# Fitting a nanobody to a DUF4314 protein

A surface that mixes charged, polar and hydrophobic groups poses a chemical problem: a binder must cover the greasy parts while compensating the polar ones for the water they lose. The site considered here is such a surface, on a bacterial DUF4314 domain-containing protein, and the binder is a 118-residue nanobody. Every structure is predicted and every outcome is inferred from those predictions, with nothing measured.

Target sequence: MRNFPSKEVVERLRKMYPEGARIELVSMNDPYTKLIPGDLGTVEFVDAIGTIHVSWDCGSCLGVAYGEDVIRKI

Starting nanobody: EVQLVESGGGLVQAGGSLRLSCAASGFTVSSSWMGWYRQAPGKQRVVVASIFGQDLADYPDSVKGRFTISRDNAKNTVYLQMNSLKPEDTAVYYCAKLSPRRAYPLHWGQGTQVTVSS

Predicted starting complex, target first:
Amino acid sequence: MRNFPSKEVVERLRKMYPEGARIELVSMNDPYTKLIPGDLGTVEFVDAIGTIHVSWDCGSCLGVAYGEDVIRKI
Amino acid sequence: EVQLVESGGGLVQAGGSLRLSCAASGFTVSSSWMGWYRQAPGKQRVVVASIFGQDLADYPDSVKGRFTISRDNAKNTVYLQMNSLKPEDTAVYYCAKLSPRRAYPLHWGQGTQVTVSS
Repeated sequence: MRNFPSKEVVERLRKMYPEGARIELVSMNDPYTKLIPGDLGTVEFVDAIGTIHVSWDCGSCLGVAYGEDVIRKI
Repeated sequence: EVQLVESGGGLVQAGGSLRLSCAASGFTVSSSWMGWYRQAPGKQRVVVASIFGQDLADYPDSVKGRFTISRDNAKNTVYLQMNSLKPEDTAVYYCAKLSPRRAYPLHWGQGTQVTVSS
């Protein structure tokens, strides 16, 4: 069960992952994912609970749970 | 059985307003995380609004200040108020029930078309 990150953490995530940032998936362990490591996407925004919303190039809109999933900026 | 039925779409001139409705059944919207997404022609589905608690909502910059998500718990219904509409808002709009783990969509409605003419 995921606790909500603090407002300070969310603000740092928003600075790190601004709208339009290009990212690469490093790892994600989610039963709904068809994403694989190396998939590329564009950040839409970081919401108030710390989910990084991504438009993945493969067509997925699956969000990134910071602290559990791993992405990197490219 | 979870069901989401969107309505309220249509044709509107730029600068106009629409209110979309999402009637939910099979679960209680007041205790759920909900979102609105849109899919423009040739594009993928993207988030435009999320609501996580009674007063906690968030939006991407492209619609912030123009779109407002809300819910009426007595009607088990979620709304999207869209103001100052632009042609780039043209899309099919989908309501979604979200996972509380990542706030990502678990269940979708059928969608409602919004067309904004210049």

Residues are numbered sequentially along each chain, not by an antibody scheme.

## The CDR3 loop

Design 1. What is the effect on affinity of changing the binder's Ala103 to Val?

Result: No discernible effect is predicted. Neither version can be placed reliably on the target, so contacts offer no explanation. The starting design remains the current lead.

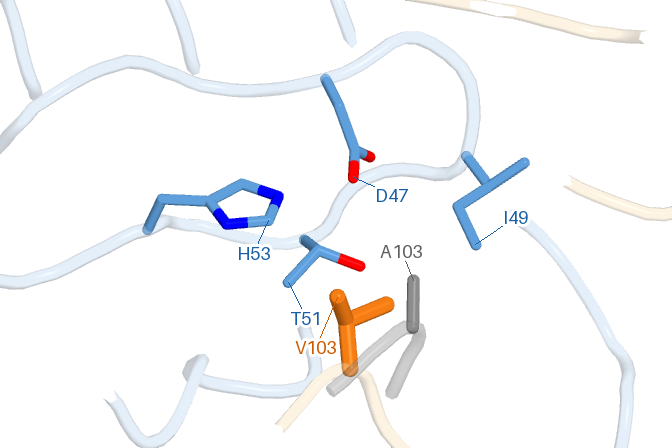
Ala103 to Val, with the old side chain gray, the new one orange, and target Asp47, Ile49, Thr51 and His53 blue. These views use one predicted model apiece and draw its polar contacts as dashes; only those that persist from model to model count as bonds in the text.

Design 2. If we changed Ala103 to Phe, should we expect the binder to improve?

Result: No, expect a decline. The ring may be too bulky, but the binding geometry is too uncertain to tell.

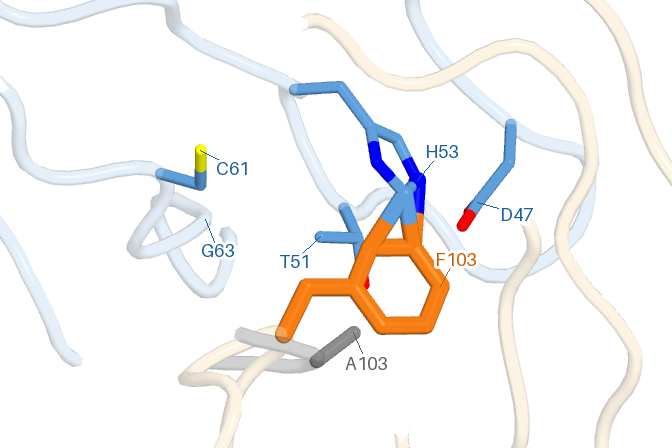
Ala103 to Phe near target Thr51, His53 and Cys61, with the old binder overlaid on the new pose.

Design 3. Does the Arg102 to Ser substitution tend to improve or spoil binding?

Result: It tends to spoil predicted binding. Losing a positive charge may matter, although neither model is dependable enough to identify a partner.

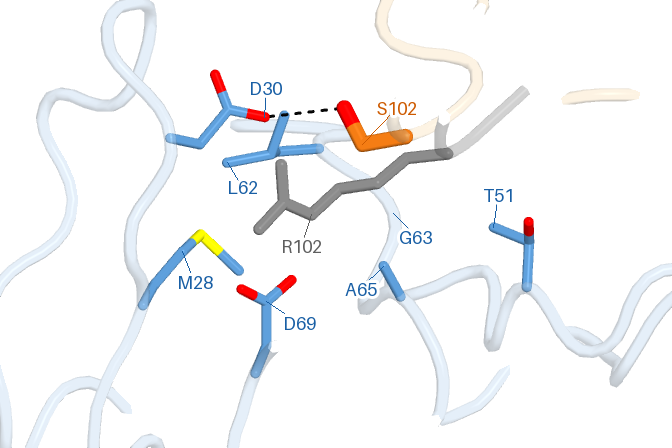
Arg102 to Ser beside target Met28, Asp30, Leu62 and Asp69.

Design 4. How does changing Tyr104 to Arg affect affinity?

Result: Predicted affinity increases. The nanobody now has a well-defined placement, in which Arg104 forms a salt bridge with target Asp30 and rests against target Tyr32 and Leu62. Arginine seems to suit these loops by combining a charged tip with a long stem for packing. This design becomes the current lead.

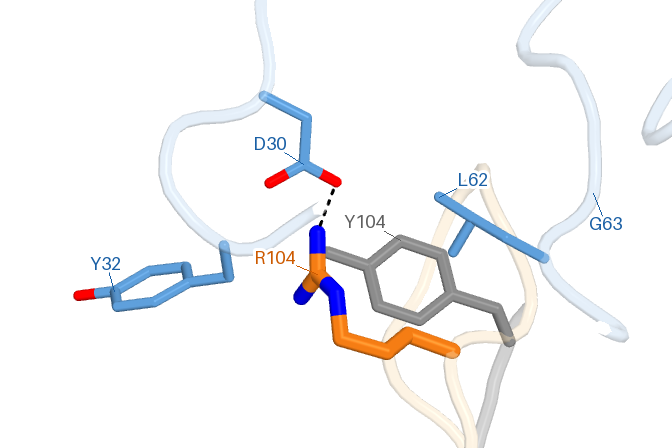
Tyr104 to Arg beside target Asp30, Tyr32 and Leu62.

Design 5. If we now changed Arg104 to Ala, should we expect an improvement?

Result: No, a decline is expected. A methyl group cannot replace the salt bridge to target Asp30, and the placement becomes uncertain again.

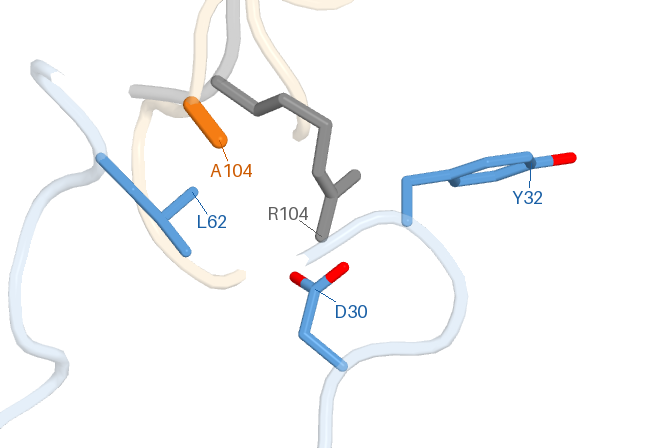
Arg104 to Ala with target Asp30, Tyr32 and Leu62.

Design 6. Is Arg104 to Lys likely to improve or spoil binding?

Result: It is predicted to spoil it badly. Lysine keeps the charge, yet no reliable complex emerges. This suggests that arginine's reach or its flat guanidinium group also matters.

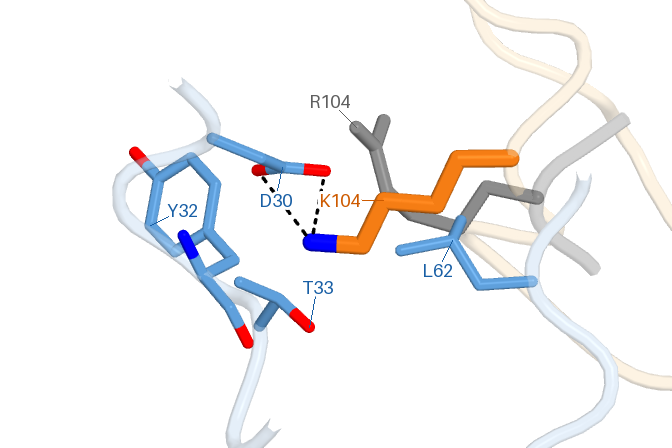
Arg104 to Lys near target Asp30, Tyr32, Thr33 and Leu62.

Design 7. What does changing Arg104 to Ile do to affinity?

Result: Computed affinity decreases sharply. Isoleucine offers hydrophobic surface but cannot pair with target Asp30, and its model is unreliable too. Why alanine costs less than isoleucine or lysine is unexplained. The current lead keeps Arg104.

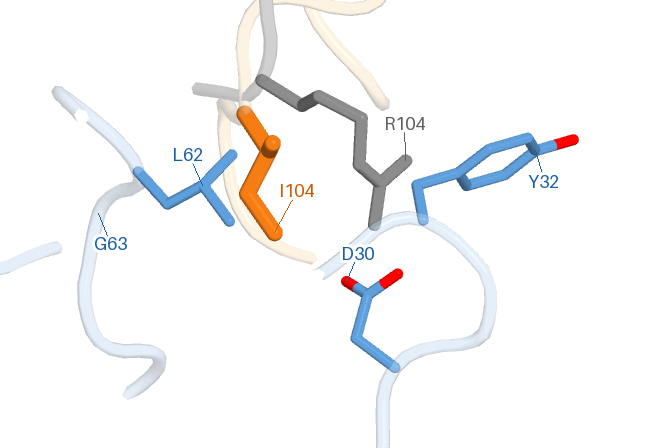
Arg104 to Ile alongside target Asp30, Tyr32 and Leu62.

Design 8. Should we expect a better binder from changing Arg102 to Asn?

Result: No, expect a poorer one. In the current lead, Arg102 forms salt bridges with target Asp30 and Asp69, lies against Met28 and Leu62, and shares a backbone hydrogen bond with Gly63. The short, neutral asparagine only grazes target Thr51 and Ala65. Contacts shift elsewhere too, but the new ones apparently do not compensate.

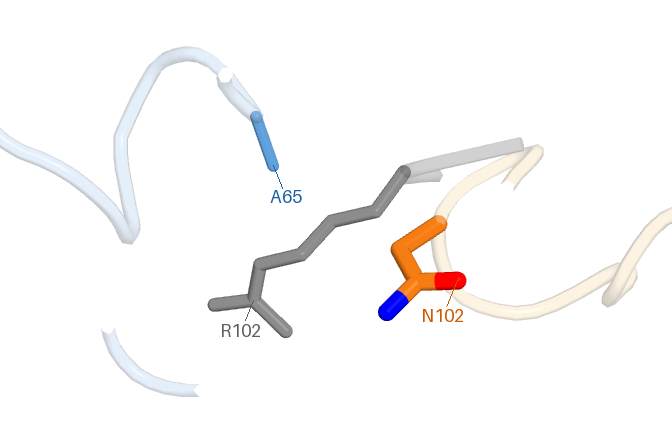
Arg102 to Asn near target Ala65, with the old binder superimposed on the new pose.

Design 9. Would Arg102 to His tend to help or harm binding?

Result: It tends to harm modelled binding. Histidine leans on target Ala65 and makes neither salt bridge, probably because it is shorter and mostly uncharged. The binder's Arg104 also loses its packing against target Tyr32. Arg102 stays.

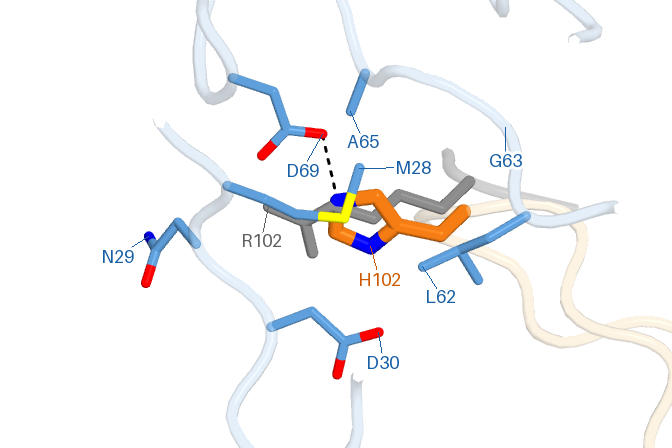
Arg102 to His with target Asp30, Ala65 and Asp69.

## CDR1 and the target's strands

Design 10. What is the effect on affinity of changing the binder's Trp33 to Tyr?

Result: Predicted affinity increases greatly. Tryptophan lies against target Phe4 and Ile49. Tyrosine keeps the Ile49 contact and adds hydrogen bonds to Asp47, Thr51 and His53 on the target's strands, so its hydroxyl plausibly satisfies a polar cluster that tryptophan cannot. Among other shifts, binder Phe52 takes up contact with target Phe4, and binder Ser50 meets target Phe45. This design, carrying Tyr33 and Arg104, becomes the current lead.

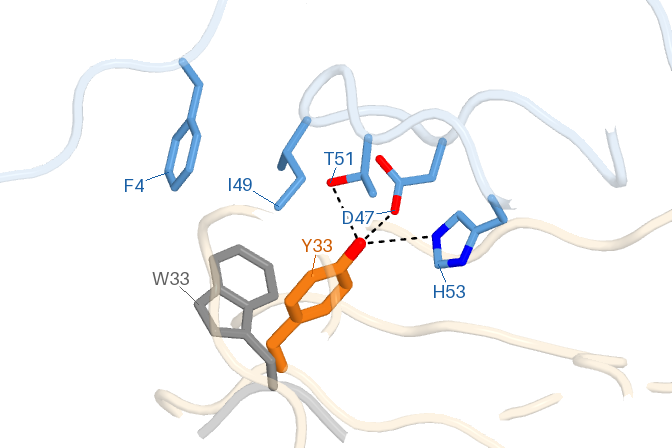
Trp33 to Tyr among target Phe4, Asp47, Ile49, Thr51 and His53.

## Where CDR3 meets CDR1

Design 11. If we changed Ala103 to Ser, should we expect the binder to improve?

Result: No, expect a steep decline. Alanine only brushes target Thr51, His53 and Cys61. Serine gains a hydrogen bond to His53, but binder Tyr33 loses its bond to Thr51, and binder Ser50 parts from target Phe45. The added hydroxyl may disturb a network worth more than the bond it brings.

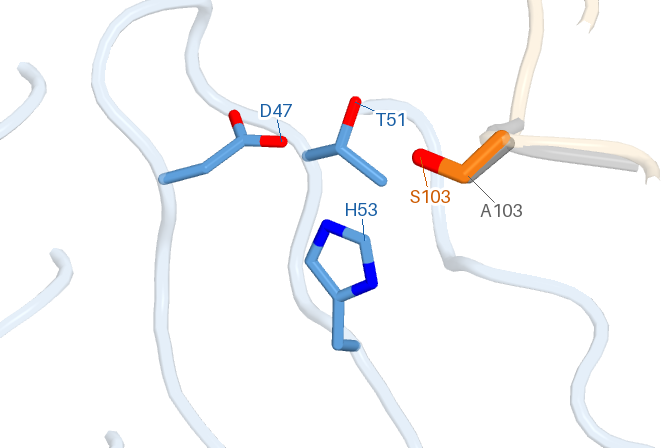
Ala103 to Ser beside target Asp47, Thr51 and His53.

Design 12. Does Arg102 to Leu tend to improve or spoil binding?

Result: It spoils predicted binding severely. In the current lead, Arg102 pairs with three target carboxylates: Asp30, Glu68 and Asp69. Leucine merely rests against target Ala65 and Glu68, and binder Tyr33 loses its bonds to target Asp47 and Thr51. Every replacement tried at 102 fares worse, consistent with a need for a long, positive side chain.

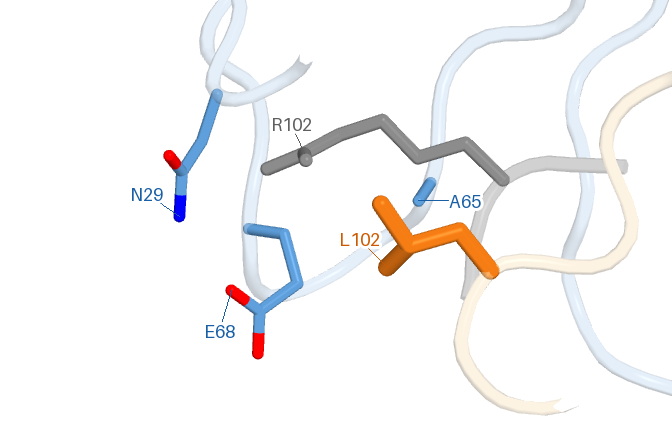
Arg102 to Leu near target Asn29, Ala65 and Glu68, with the old binder overlaid on the new pose.

Design 13. How does changing Tyr33 to His affect affinity?

Result: Modelled affinity falls steeply, and the nanobody no longer docks convincingly. Histidine is aromatic and can form hydrogen bonds, but it is probably too short to reach target Asp47, Thr51 and His53 as tyrosine does. The current lead is unchanged.

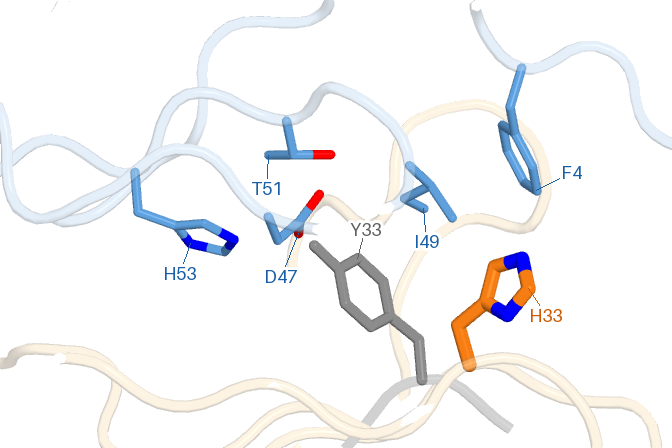
Tyr33 to His with target Asp47, Ile49, Thr51 and His53.

## CDR2 and CDR3 along the target's sheet

Design 14. Should we expect an improvement from changing the binder's Asp58, in CDR2, to Tyr?

Result: No, expect a large decline. Aspartate forms a salt bridge with Arg14 on a target helix, hydrogen-bonds to the backbone of target Ala48, and touches Phe45 and Asp47. Tyrosine packs against all four and hydrogen-bonds to Arg14, but that seems a poor exchange for the charge pair and the backbone bond.

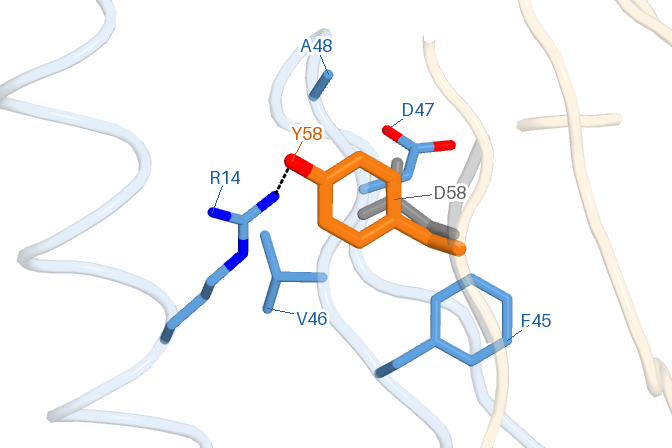
Asp58 to Tyr beside target Arg14, Phe45, Asp47 and Ala48.

Design 15. Back in CDR3, is Ala103 to Gly likely to improve or spoil binding?

Result: It seems to do neither in the prediction. Glycine keeps faint contact with target Thr51 and Cys61, and Tyr33 keeps its hydrogen bonds, so the alanine methyl apparently contributes little. The current lead retains Ala103.

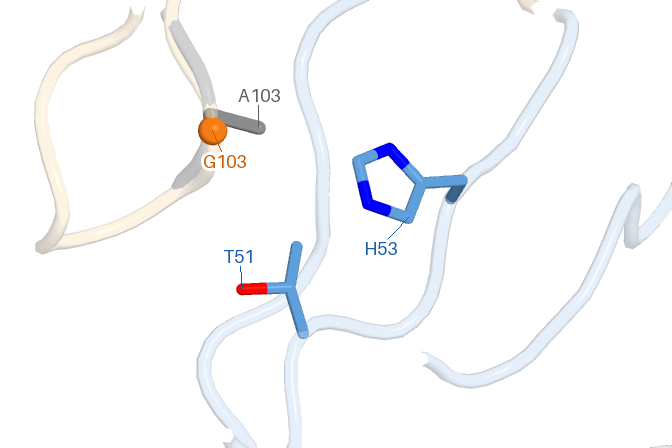
Ala103 to Gly near target Thr51 and His53.

Design 16. What does changing Asp58 to Phe do to affinity?

Result: Predicted affinity decreases greatly. The ring lies against target Arg14, Phe45, Val46 and Asp47 but makes neither of aspartate's polar bonds. Binder Tyr33 also loses its bond to target Thr51, and binder Ser50 its contact with Phe45. Both aromatic substitutions suggest that packing cannot replace this carboxylate, and Asp58 stays.

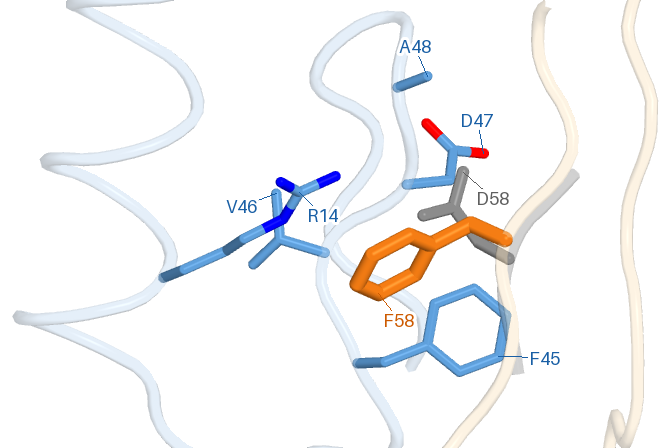
Asp58 to Phe with target Arg14, Phe45, Val46 and Asp47.

Design 17. If we changed Pro100, in CDR3, to Leu, should we expect the binder to improve?

Result: Yes, improvement is expected. Proline skims target Ile49 and Thr51, and leucine adds only a light touch on Phe4. These contacts hardly explain the gain, though extra hydrophobic cover or a freer backbone might contribute. Leu100 is carried forward.

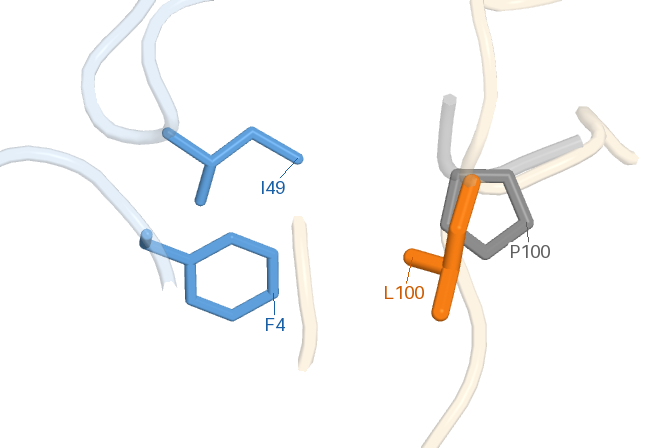
Pro100 to Leu beside target Phe4 and Ile49.

## The whole interface

Design 17 is the best overall. It combines Trp33 to Tyr, Pro100 to Leu and Tyr104 to Arg, ranks far above the starting nanobody, and has a confidently predicted interface.

Final sequence: EVQLVESGGGLVQAGGSLRLSCAASGFTVSSSYMGWYRQAPGKQRVVVASIFGQDLADYPDSVKGRFTISRDNAKNTVYLQMNSLKPEDTAVYYCAKLSLRRARPLHWGQGTQVTVSS

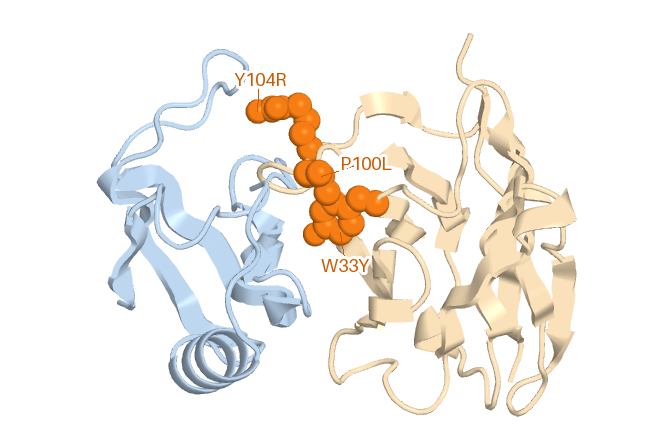
The final complex, with the target pale blue, the binder pale orange and the side chains that differ from the start as orange spheres.

## What this target wants

At the target's acidic loops, the predictions favor arginine at binder positions 102 and 104. Both pair with target Asp30 and lie against Leu62, while Arg102 also reaches Glu68 and Asp69. Binder Arg101 adds a salt bridge to Glu68, although its contribution is untested.

Along the target's strands, they favor tyrosine at binder position 33, with its ring on target Ile49 and its hydroxyl among Asp47, Thr51 and His53. Binder position 58 does best with aspartate facing target Arg14, so the preferred charge depends on the local partner. Leucine is favored over proline at 100, and alanine or glycine serves at 103. Framework residues, including Tyr37, Val47 and Pro60, supply further packing but are not varied here.

The predictions argue against replacing Arg102 or Arg104, even with lysine at 104, and against histidine or tryptophan at 33, aromatic rings at 58, and serine or phenylalanine at 103. Above all, they favor keeping the salt bridges and the Tyr33 hydrogen bonds over adding contacts at their expense.